# Substitutions in a minibinder against UPF0102 protein GX462_07405

The target is UPF0102 protein GX462_07405 from Thermotogota, or possibly one domain of it.

Target sequence: MSDSGSRSRGRPSQSVPSGEDFSQGSRSGARYEEVCAEYLRKQGYSILERNFSTRLGEIDIIAMDGEDIVFFEVKGGKEDPPPFTRVTPAKLRRILLTVQHYLHHHPEQRYCHVRVDVLSITLPDLKIRHFKDVTAH

Starting minibinder sequence: MKEFREQLEDLSKEDFEDEDSVVDFFERLIEILEDYDPDDMDEEFDEYIIEFLKNIIKTNNRSAARKYLQELIEYLEERE

In silico complex, binder last:
Amino acid sequence: MSDSGSRSRGRPSQSVPSGEDFSQGSRSGARYEEVCAEYLRKQGYSILERNFSTRLGEIDIIAMDGEDIVFFEVKGGKEDPPPFTRVTPAKLRRILLTVQHYLHHHPEQRYCHVRVDVLSITLPDLKIRHFKDVTAH
Amino acid sequence: MKEFREQLEDLSKEDFEDEDSVVDFFERLIEILEDYDPDDMDEEFDEYIIEFLKNIIKTNNRSAARKYLQELIEYLEERE
């Protein structure tokens, strides 16, 4: 096994249904993101990428809004309004580190104005609240 | 804090001549910042780091990034 690749066994452990629902949020999370992505398309956003991941963090949706490149965190839950409208400083730091990583690998977007937004989706109604520019306070 | 600041100092001295080394710089910067224990944070530190990152994101210029990093190192020295 001198190095059959880093992805050899750790990723495909989801071949069993239990992997897909190891938390009720796993399948619901994918549905949340699709609902949110469709919401954004209807608002005029162009989706660039979904589920961008590094070893440091994840960004759920990356999209263009005119000249802005917007990095979205999608939060789902049962509370309305959800408490996640405030991104903790620690979470914001992780998001910004991941944004930095993305931009350095995508030079075509380096000149865009950067924005970080939160989409909150509330179960069971799938009600979306959109919180723009959470790095501005 | 001493190891954190020393890692940043070492990073600030590296040569960033090509695109790969610039990417490595930011990846290492991110890793250093993540290794610092955020659960023990005061709000002033968190806000400083957030502002630092917002400035880094706005710049495509390694000289400006190095300048912001030096300011961060000086900030950390003052806290010690």

All structures here are computed rather than measured, and each effect on binding is a judgment drawn from a predicted interface.

## Round 1: Ile30 to Val

Changing Ile30 to Val, in the binder's second helix, leaves predicted binding essentially unchanged. Isoleucine rests against the target's Gln100 and His101, whereas valine, one carbon smaller, only grazes its Leu97. The binder's Asn60 also loses contact with target Arg110. These contacts appear dispensable here. The starting design remains the parent sequence, meaning the best design so far, on which the next round builds.

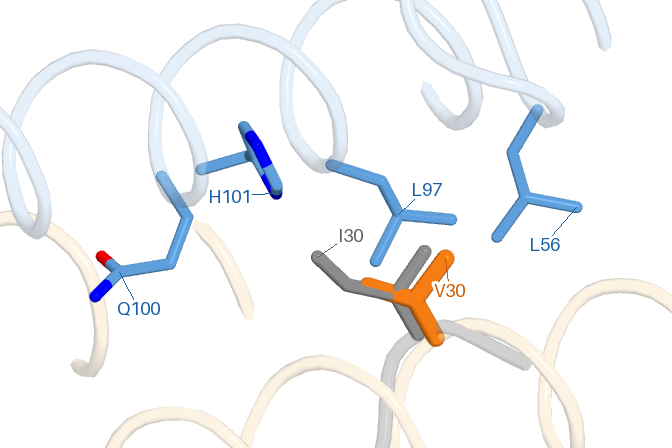
Ile30 to Val near target Leu97, Gln100 and His101, with the old side chain gray, the new one orange and target residues blue. Only one of the repeated predictions is pictured each time, with dashes for its possible hydrogen bonds; the discussion ignores those that don't recur across predictions.

## Round 2: Phe26 to Val and Ile50 to Leu

Together, Phe26 to Val in the second helix and Ile50 to Leu in the third are predicted to impair binding. In the parent sequence, Phe26 lies against the target's His104, and Ile50 against its Pro89 and Leu92. The variant cannot be placed reliably on the target, so its contacts are unknown. Losing the aromatic ring or moving the branch point at position 50 could each disturb the fit, but their effects cannot be separated. Neither substitution is kept.

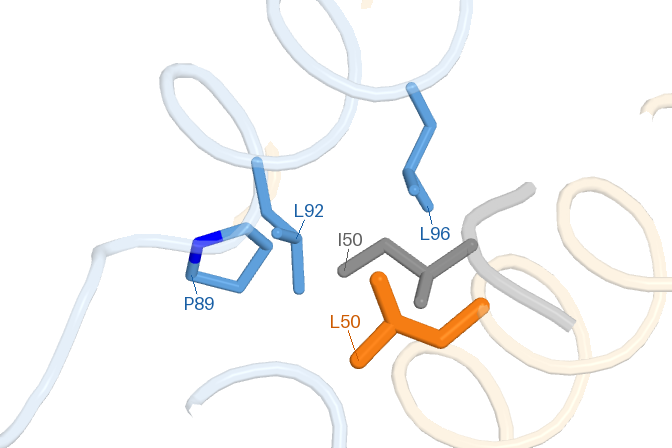
Ile50 to Leu, with target Pro89, Leu92 and Leu96.

## Round 3: Asn60 to His

Replacing Asn60 with His, in the loop after the binder's third helix, is computed to be neutral. The imidazole ring leans on the target's Arg110 just as the amide does. Either polar group seems adequate beside this charged loop residue, and Asn60 stays.

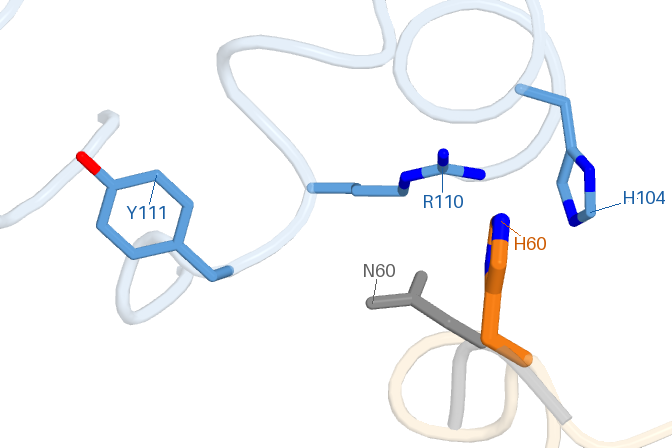
Asn60 to His, with target His104, Arg110 and Tyr111.

## Round 4: Val23 to Met

With Val23 changed to Met in the second helix, the modelled interface holds steady. Both side chains touch the target's His104, and the variant adds a backbone hydrogen bond between position 23 and that histidine. An extra hydrogen bond need not be a net gain, since its partners may give up bonds to water to form it. The parent sequence is unchanged.

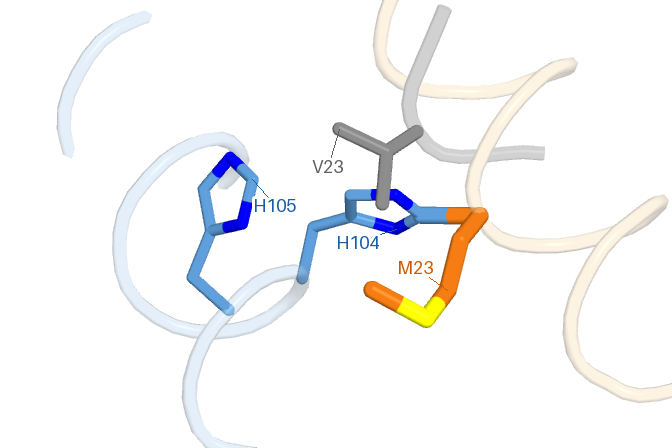
Val23 to Met, with target His104 and His105.

## Round 5: Phe26 to Tyr

The substitution of Phe26 to Tyr performs about as well as the parent sequence in silico. Tyrosine preserves the ring's contact with the target's His104 and also reaches its Gln100. The added hydroxyl is evidently tolerated beside these polar residues, but the broader contact brings no clear benefit, and it is not carried forward.

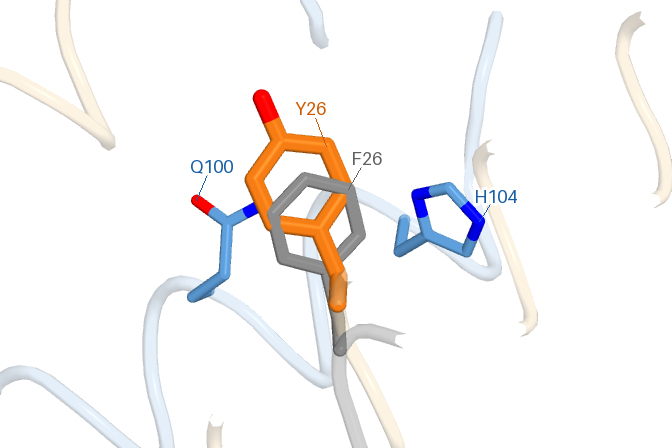
Phe26 to Tyr, with target Gln100 and His104.

## Round 6: Glu27 to Arg

Changing Glu27 to Arg in the second helix makes little difference to predicted binding. Glutamate only brushes the target's His105, and arginine finds no lasting partner. In this parent sequence the position is hardly engaged, which probably explains why even a charge reversal goes unnoticed. Glu27 is retained.

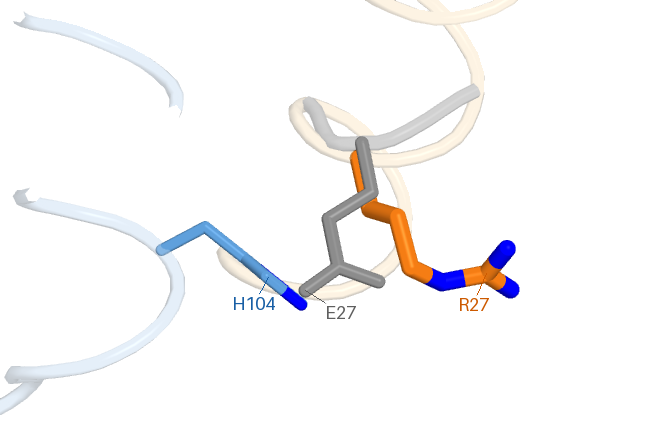
Glu27 to Arg near target His104, with the old binder laid onto the new pose.

## Round 7: Glu19 to Asp and Ile30 to Phe

Combining Glu19 to Asp with Ile30 to Phe, both in the second helix, leaves the modelled interface about as good as before. Glu19 forms a salt bridge with the target's Arg110, which the shorter aspartate does not maintain. Phe30 keeps the contact with target Gln100 and trades His101 for Leu56 and Leu97, while the binder's Leu33 loses its hold on Leu97.

Gains and losses may cancel, or none may matter much. Taken with round 1, the result suggests that position 30 accepts hydrophobic side chains of different sizes. Neither substitution is adopted.

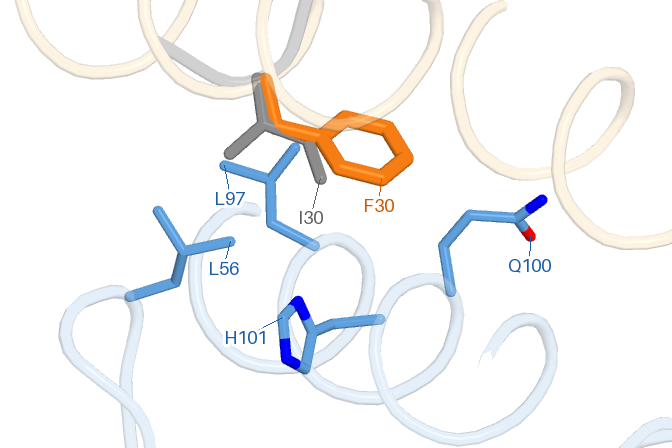
Ile30 to Phe near target Leu56, Leu97, Gln100 and His101, with the old binder laid onto the new pose.

## Round 8: Val23 to Tyr and Ile50 to Val

When Val23 to Tyr is paired with Ile50 to Val, the modelled interface improves greatly. Tyr23 lies against the target's His104, as valine does, but offers it a broad aromatic face. Val50, although smaller than isoleucine, keeps the contacts with target Pro89 and Leu92 and adds Arg93 and Leu96.

Elsewhere, the binder's Asp46 gains contact with target Ala90, Glu47 with Pro89, and Ile30 with His104, while Leu53 loses Arg93. One plausible reading is that a compact side chain at position 50 lets the third helix settle closer to the target's helix. Neither substitution is tested alone, however, so the credit belongs to the pair. This variant becomes the parent sequence.

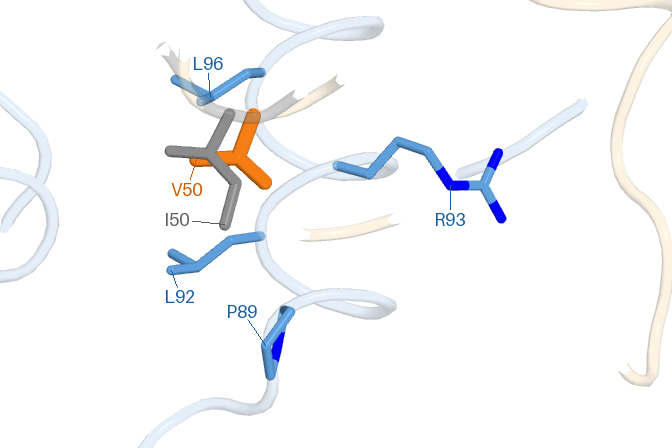
Ile50 to Val, with target Pro89, Leu92, Arg93 and Leu96.

## Round 9: Leu53 to Phe

Changing Leu53 to Phe, in the third helix, is predicted to diminish binding sharply. Leucine sits against the target's Leu96 and Leu97, an exposed hydrophobic patch well matched to an aliphatic side chain. With phenylalanine, no dependable bound arrangement emerges. The rigid ring may be too bulky for the space, though there are no reliable contacts to confirm this. Leu53 stays.

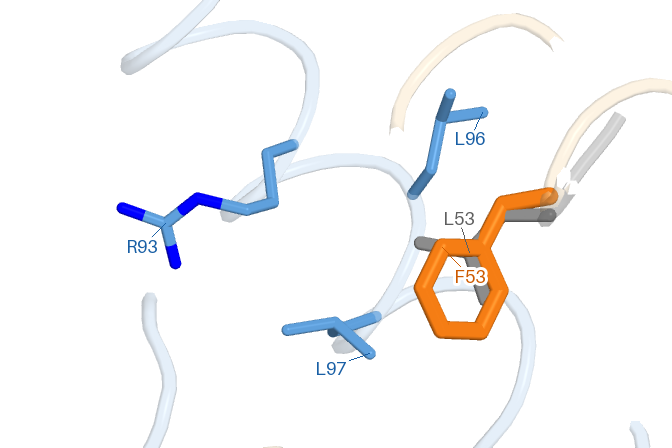
Leu53 to Phe, with target Arg93, Leu96 and Leu97.

## Round 10: Glu27 to Phe

The substitution of Glu27 to Phe is computed to be strongly unfavorable. In the current parent sequence, Glu27 touches the target's His104. Phenylalanine contacts both His101 and His104, but the binder's Tyr23 and Ile30 lose His104, with Tyr23 moving to target Arg110.

These histidines may prefer a flexible polar neighbor, which would fit the tolerance of arginine in round 6, albeit in an earlier parent sequence. The contacts alone do not account for so large a drop. The substitution is discarded.

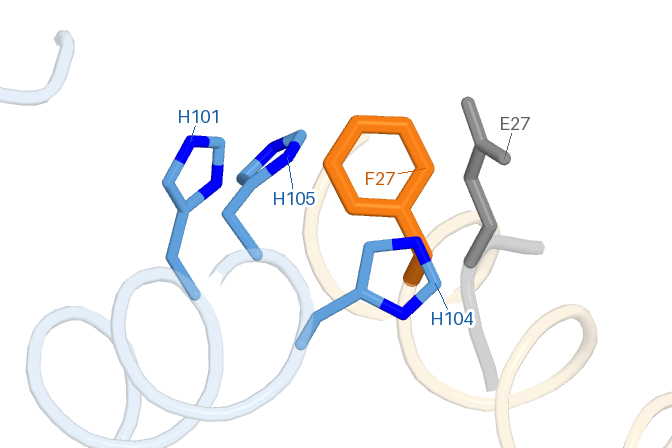
Glu27 to Phe, with target His101, His104 and His105.

## Round 11: Glu47 to Lys

Switching Glu47 to Lys in the third helix has no appreciable effect on predicted binding. Both residues rest against the target's Pro89. Proline is uncharged, so the contact probably uses the hydrocarbon stretch that glutamate and lysine share, whatever the charge at the tip. The parent sequence keeps Glu47.

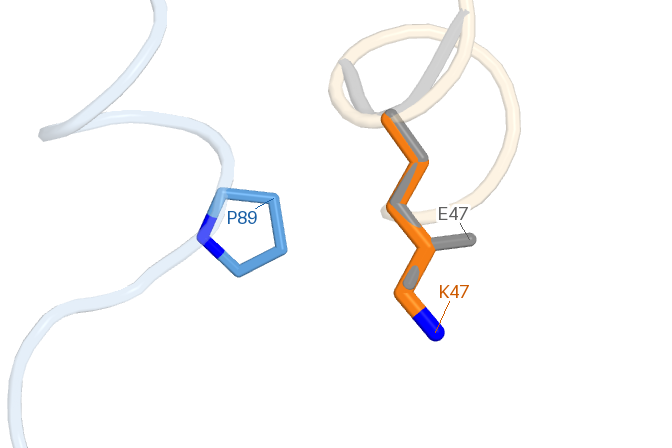
Glu47 to Lys, with target Pro89.

## Round 12: Leu33 to Val and Glu34 to Val

With Leu33 to Val and Glu34 to Val in the second helix, the modelled interface deteriorates markedly. Val33 still touches the target's Leu97. Glu34 has more to lose: besides resting on target Leu56, it forms a salt bridge with Arg55 and a hydrogen bond with His101. Val34 contacts Leu56 and Leu97 but can make neither polar interaction.

The binder's Ile30 gains target Leu97, but Ile30 and Glu27 both lose His104, and Asp37 loses a salt bridge with target Arg93. Removing the Glu34 carboxylate is a likely cost, and adjacent valines may also weaken the helix, as their branching suits it poorly. The two substitutions are not separated, and both are dropped.

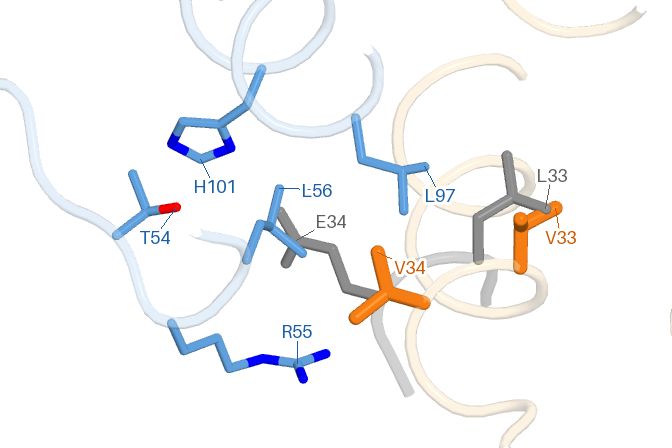
Leu33 to Val and Glu34 to Val, with target Arg55, Leu56, Leu97 and His101.

## Round 13: Leu53 to Ala

Trimming Leu53 to Ala is predicted to impair binding severely. Alanine still touches the target's Leu96 but no longer reaches Leu97. The binder's Ile30 also loses target His104, and Glu34 loses its hydrogen bond with His101. Since both a smaller residue and the larger one of round 9 fare much worse, this hydrophobic patch seems to need a side chain close to leucine in size and shape. Leu53 is retained.

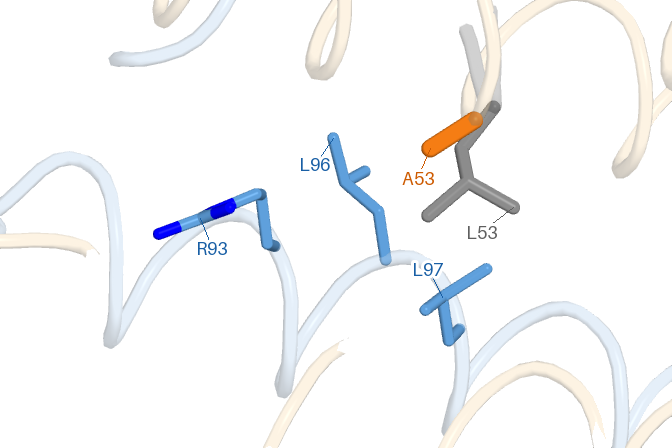
Leu53 to Ala, with target Arg93, Leu96 and Leu97.

## Round 14: Asp46 to His

A variant with Asp46 changed to His, in the third helix, underperforms the parent sequence in silico. Histidine keeps the contacts with the target's Pro89 and Ala90 but, lacking a negative charge, loses the salt bridge with Arg93. New hydrogen bonds appear, from the binder's Glu27 to target His104 and, through backbone atoms, from its Leu33 and Tyr36 to Arg93. They apparently do not make up for the lost charge pair, and Asp46 stays.

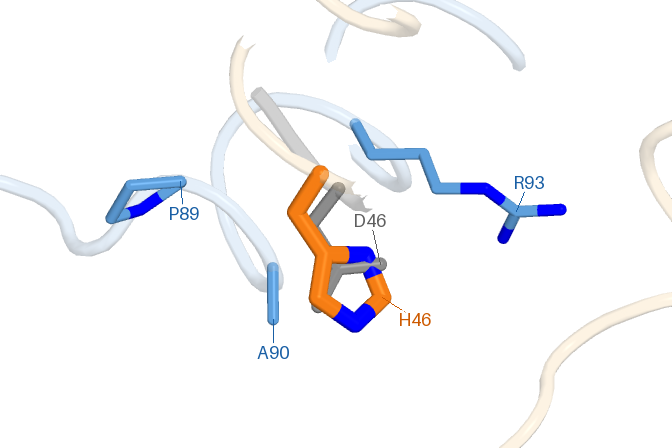
Asp46 to His, with target Pro89, Ala90 and Arg93.

## Round 15: Phe26 to Lys

Replacing Phe26 with Lys is predicted to boost binding. In this parent sequence, the phenylalanine makes only glancing contact with the target's Gln100 and His104, whereas lysine lies against Gln100. Around it, the binder's Ile30 shifts from target His104 to Leu97, Tyr23 shifts from His104 to Arg110, and Leu53 regains Arg93. Asp37 loses its salt bridge with Arg93.

A long, flexible chain with a water-friendly tip may suit this polar spot better than a ring. Tyrosine also reaches Gln100 in round 5 without benefit, so that contact alone is unlikely to be the reason. Likewise, Tyr23 and Ile30 leave His104 both here and in round 10, with opposite outcomes, so their departure explains neither. Lys26 joins the parent sequence.

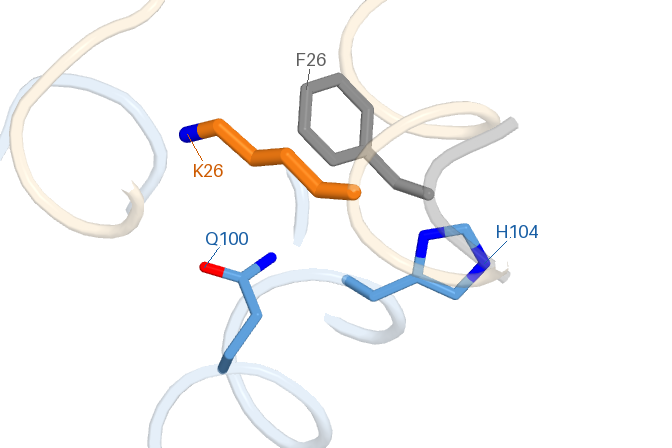
Phe26 to Lys, with target Gln100 and His104.

## Round 16: Glu47 to Met and Ile57 to Trp

The combination of Glu47 to Met and Ile57 to Trp, both in the third helix, is computed to be highly unfavorable. Met47 touches the target's Pro89 as glutamate does. Ile57 nestles against target Leu96, Val99 and Val114, where a helix meets a strand. Tryptophan keeps Val99 and Val114 and reaches Gln100 and Leu103, but loses Leu96.

The binder's Lys26 also loses target Gln100, Val50 loses Pro89, and Leu53 loses Arg93. Asp37 gains salt bridges with target Arg93 and Arg94, and Glu27 a hydrogen bond with His104, without rescuing the result. Because position 47 tolerates lysine, the bulky indole wedging the helices apart is the likelier cause, though it is not tested alone. Neither substitution is kept.

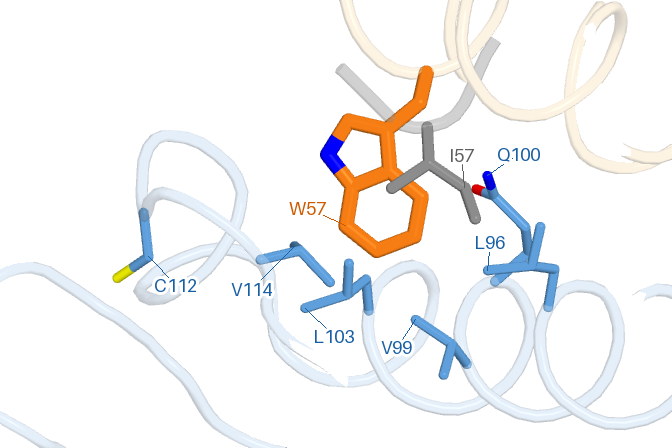
Ile57 to Trp, with target Leu96, Val99, Gln100, Leu103 and Val114.

## What the predictions favor for this target

The best design overall comes from round 15 and carries Val23 to Tyr, Phe26 to Lys and Ile50 to Val. It far outperforms the starting design in silico, and its interface is predicted with confidence.

Final minibinder sequence: MKEFREQLEDLSKEDFEDEDSVYDFKERLIEILEDYDPDDMDEEFDEYIVEFLKNIIKTNNRSAARKYLQELIEYLEERE

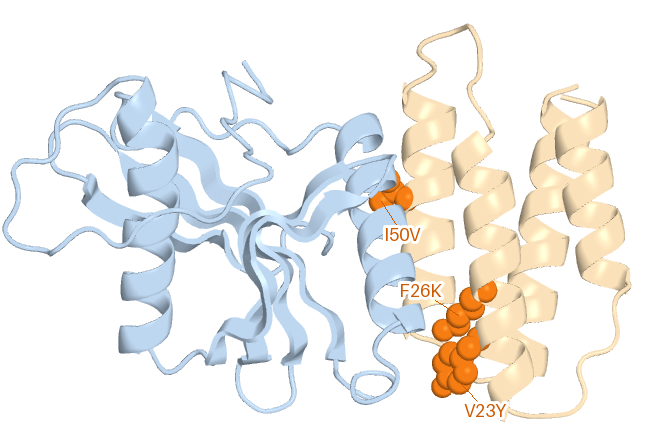
The final complex, with the target pale blue, the binder pale orange and the side chains that differ from the start as orange spheres.

The predictions favor modestly sized aliphatic side chains along the target helix that runs from Pro89 to His104. The binder's Val50 covers target Pro89, Leu92, Arg93 and Leu96, its Leu53 covers Arg93, Leu96 and Leu97, and its Ile57 meets Leu96, Val99 and Val114. Leu33 and Ile30 add to the packing on target Leu97. The evidence is firmest for leucine at position 53, while position 30 appears more forgiving.

Around this core, the predictions favor acidic residues facing the target's arginines: Asp46 with Arg93 and, less certainly, Glu34 with Arg55. The binder's Asp35 also pairs with target Arg55 and its Glu43 with Arg86, and Lys54 hydrogen-bonds to the backbone of target Thr135, although these positions are never varied. Near the target's Gln100, His101 and His104, flexible polar residues such as Lys26 and Glu27 are preferred. Tyr23, which ends up against target Arg110, is supported only together with Val50. Positions 47 and 60 each accept another polar residue.

The things to avoid are a much larger or smaller side chain at position 53, phenylalanine at 27, loss of the negative charge at 46, valines at both 33 and 34, and probably tryptophan at 57.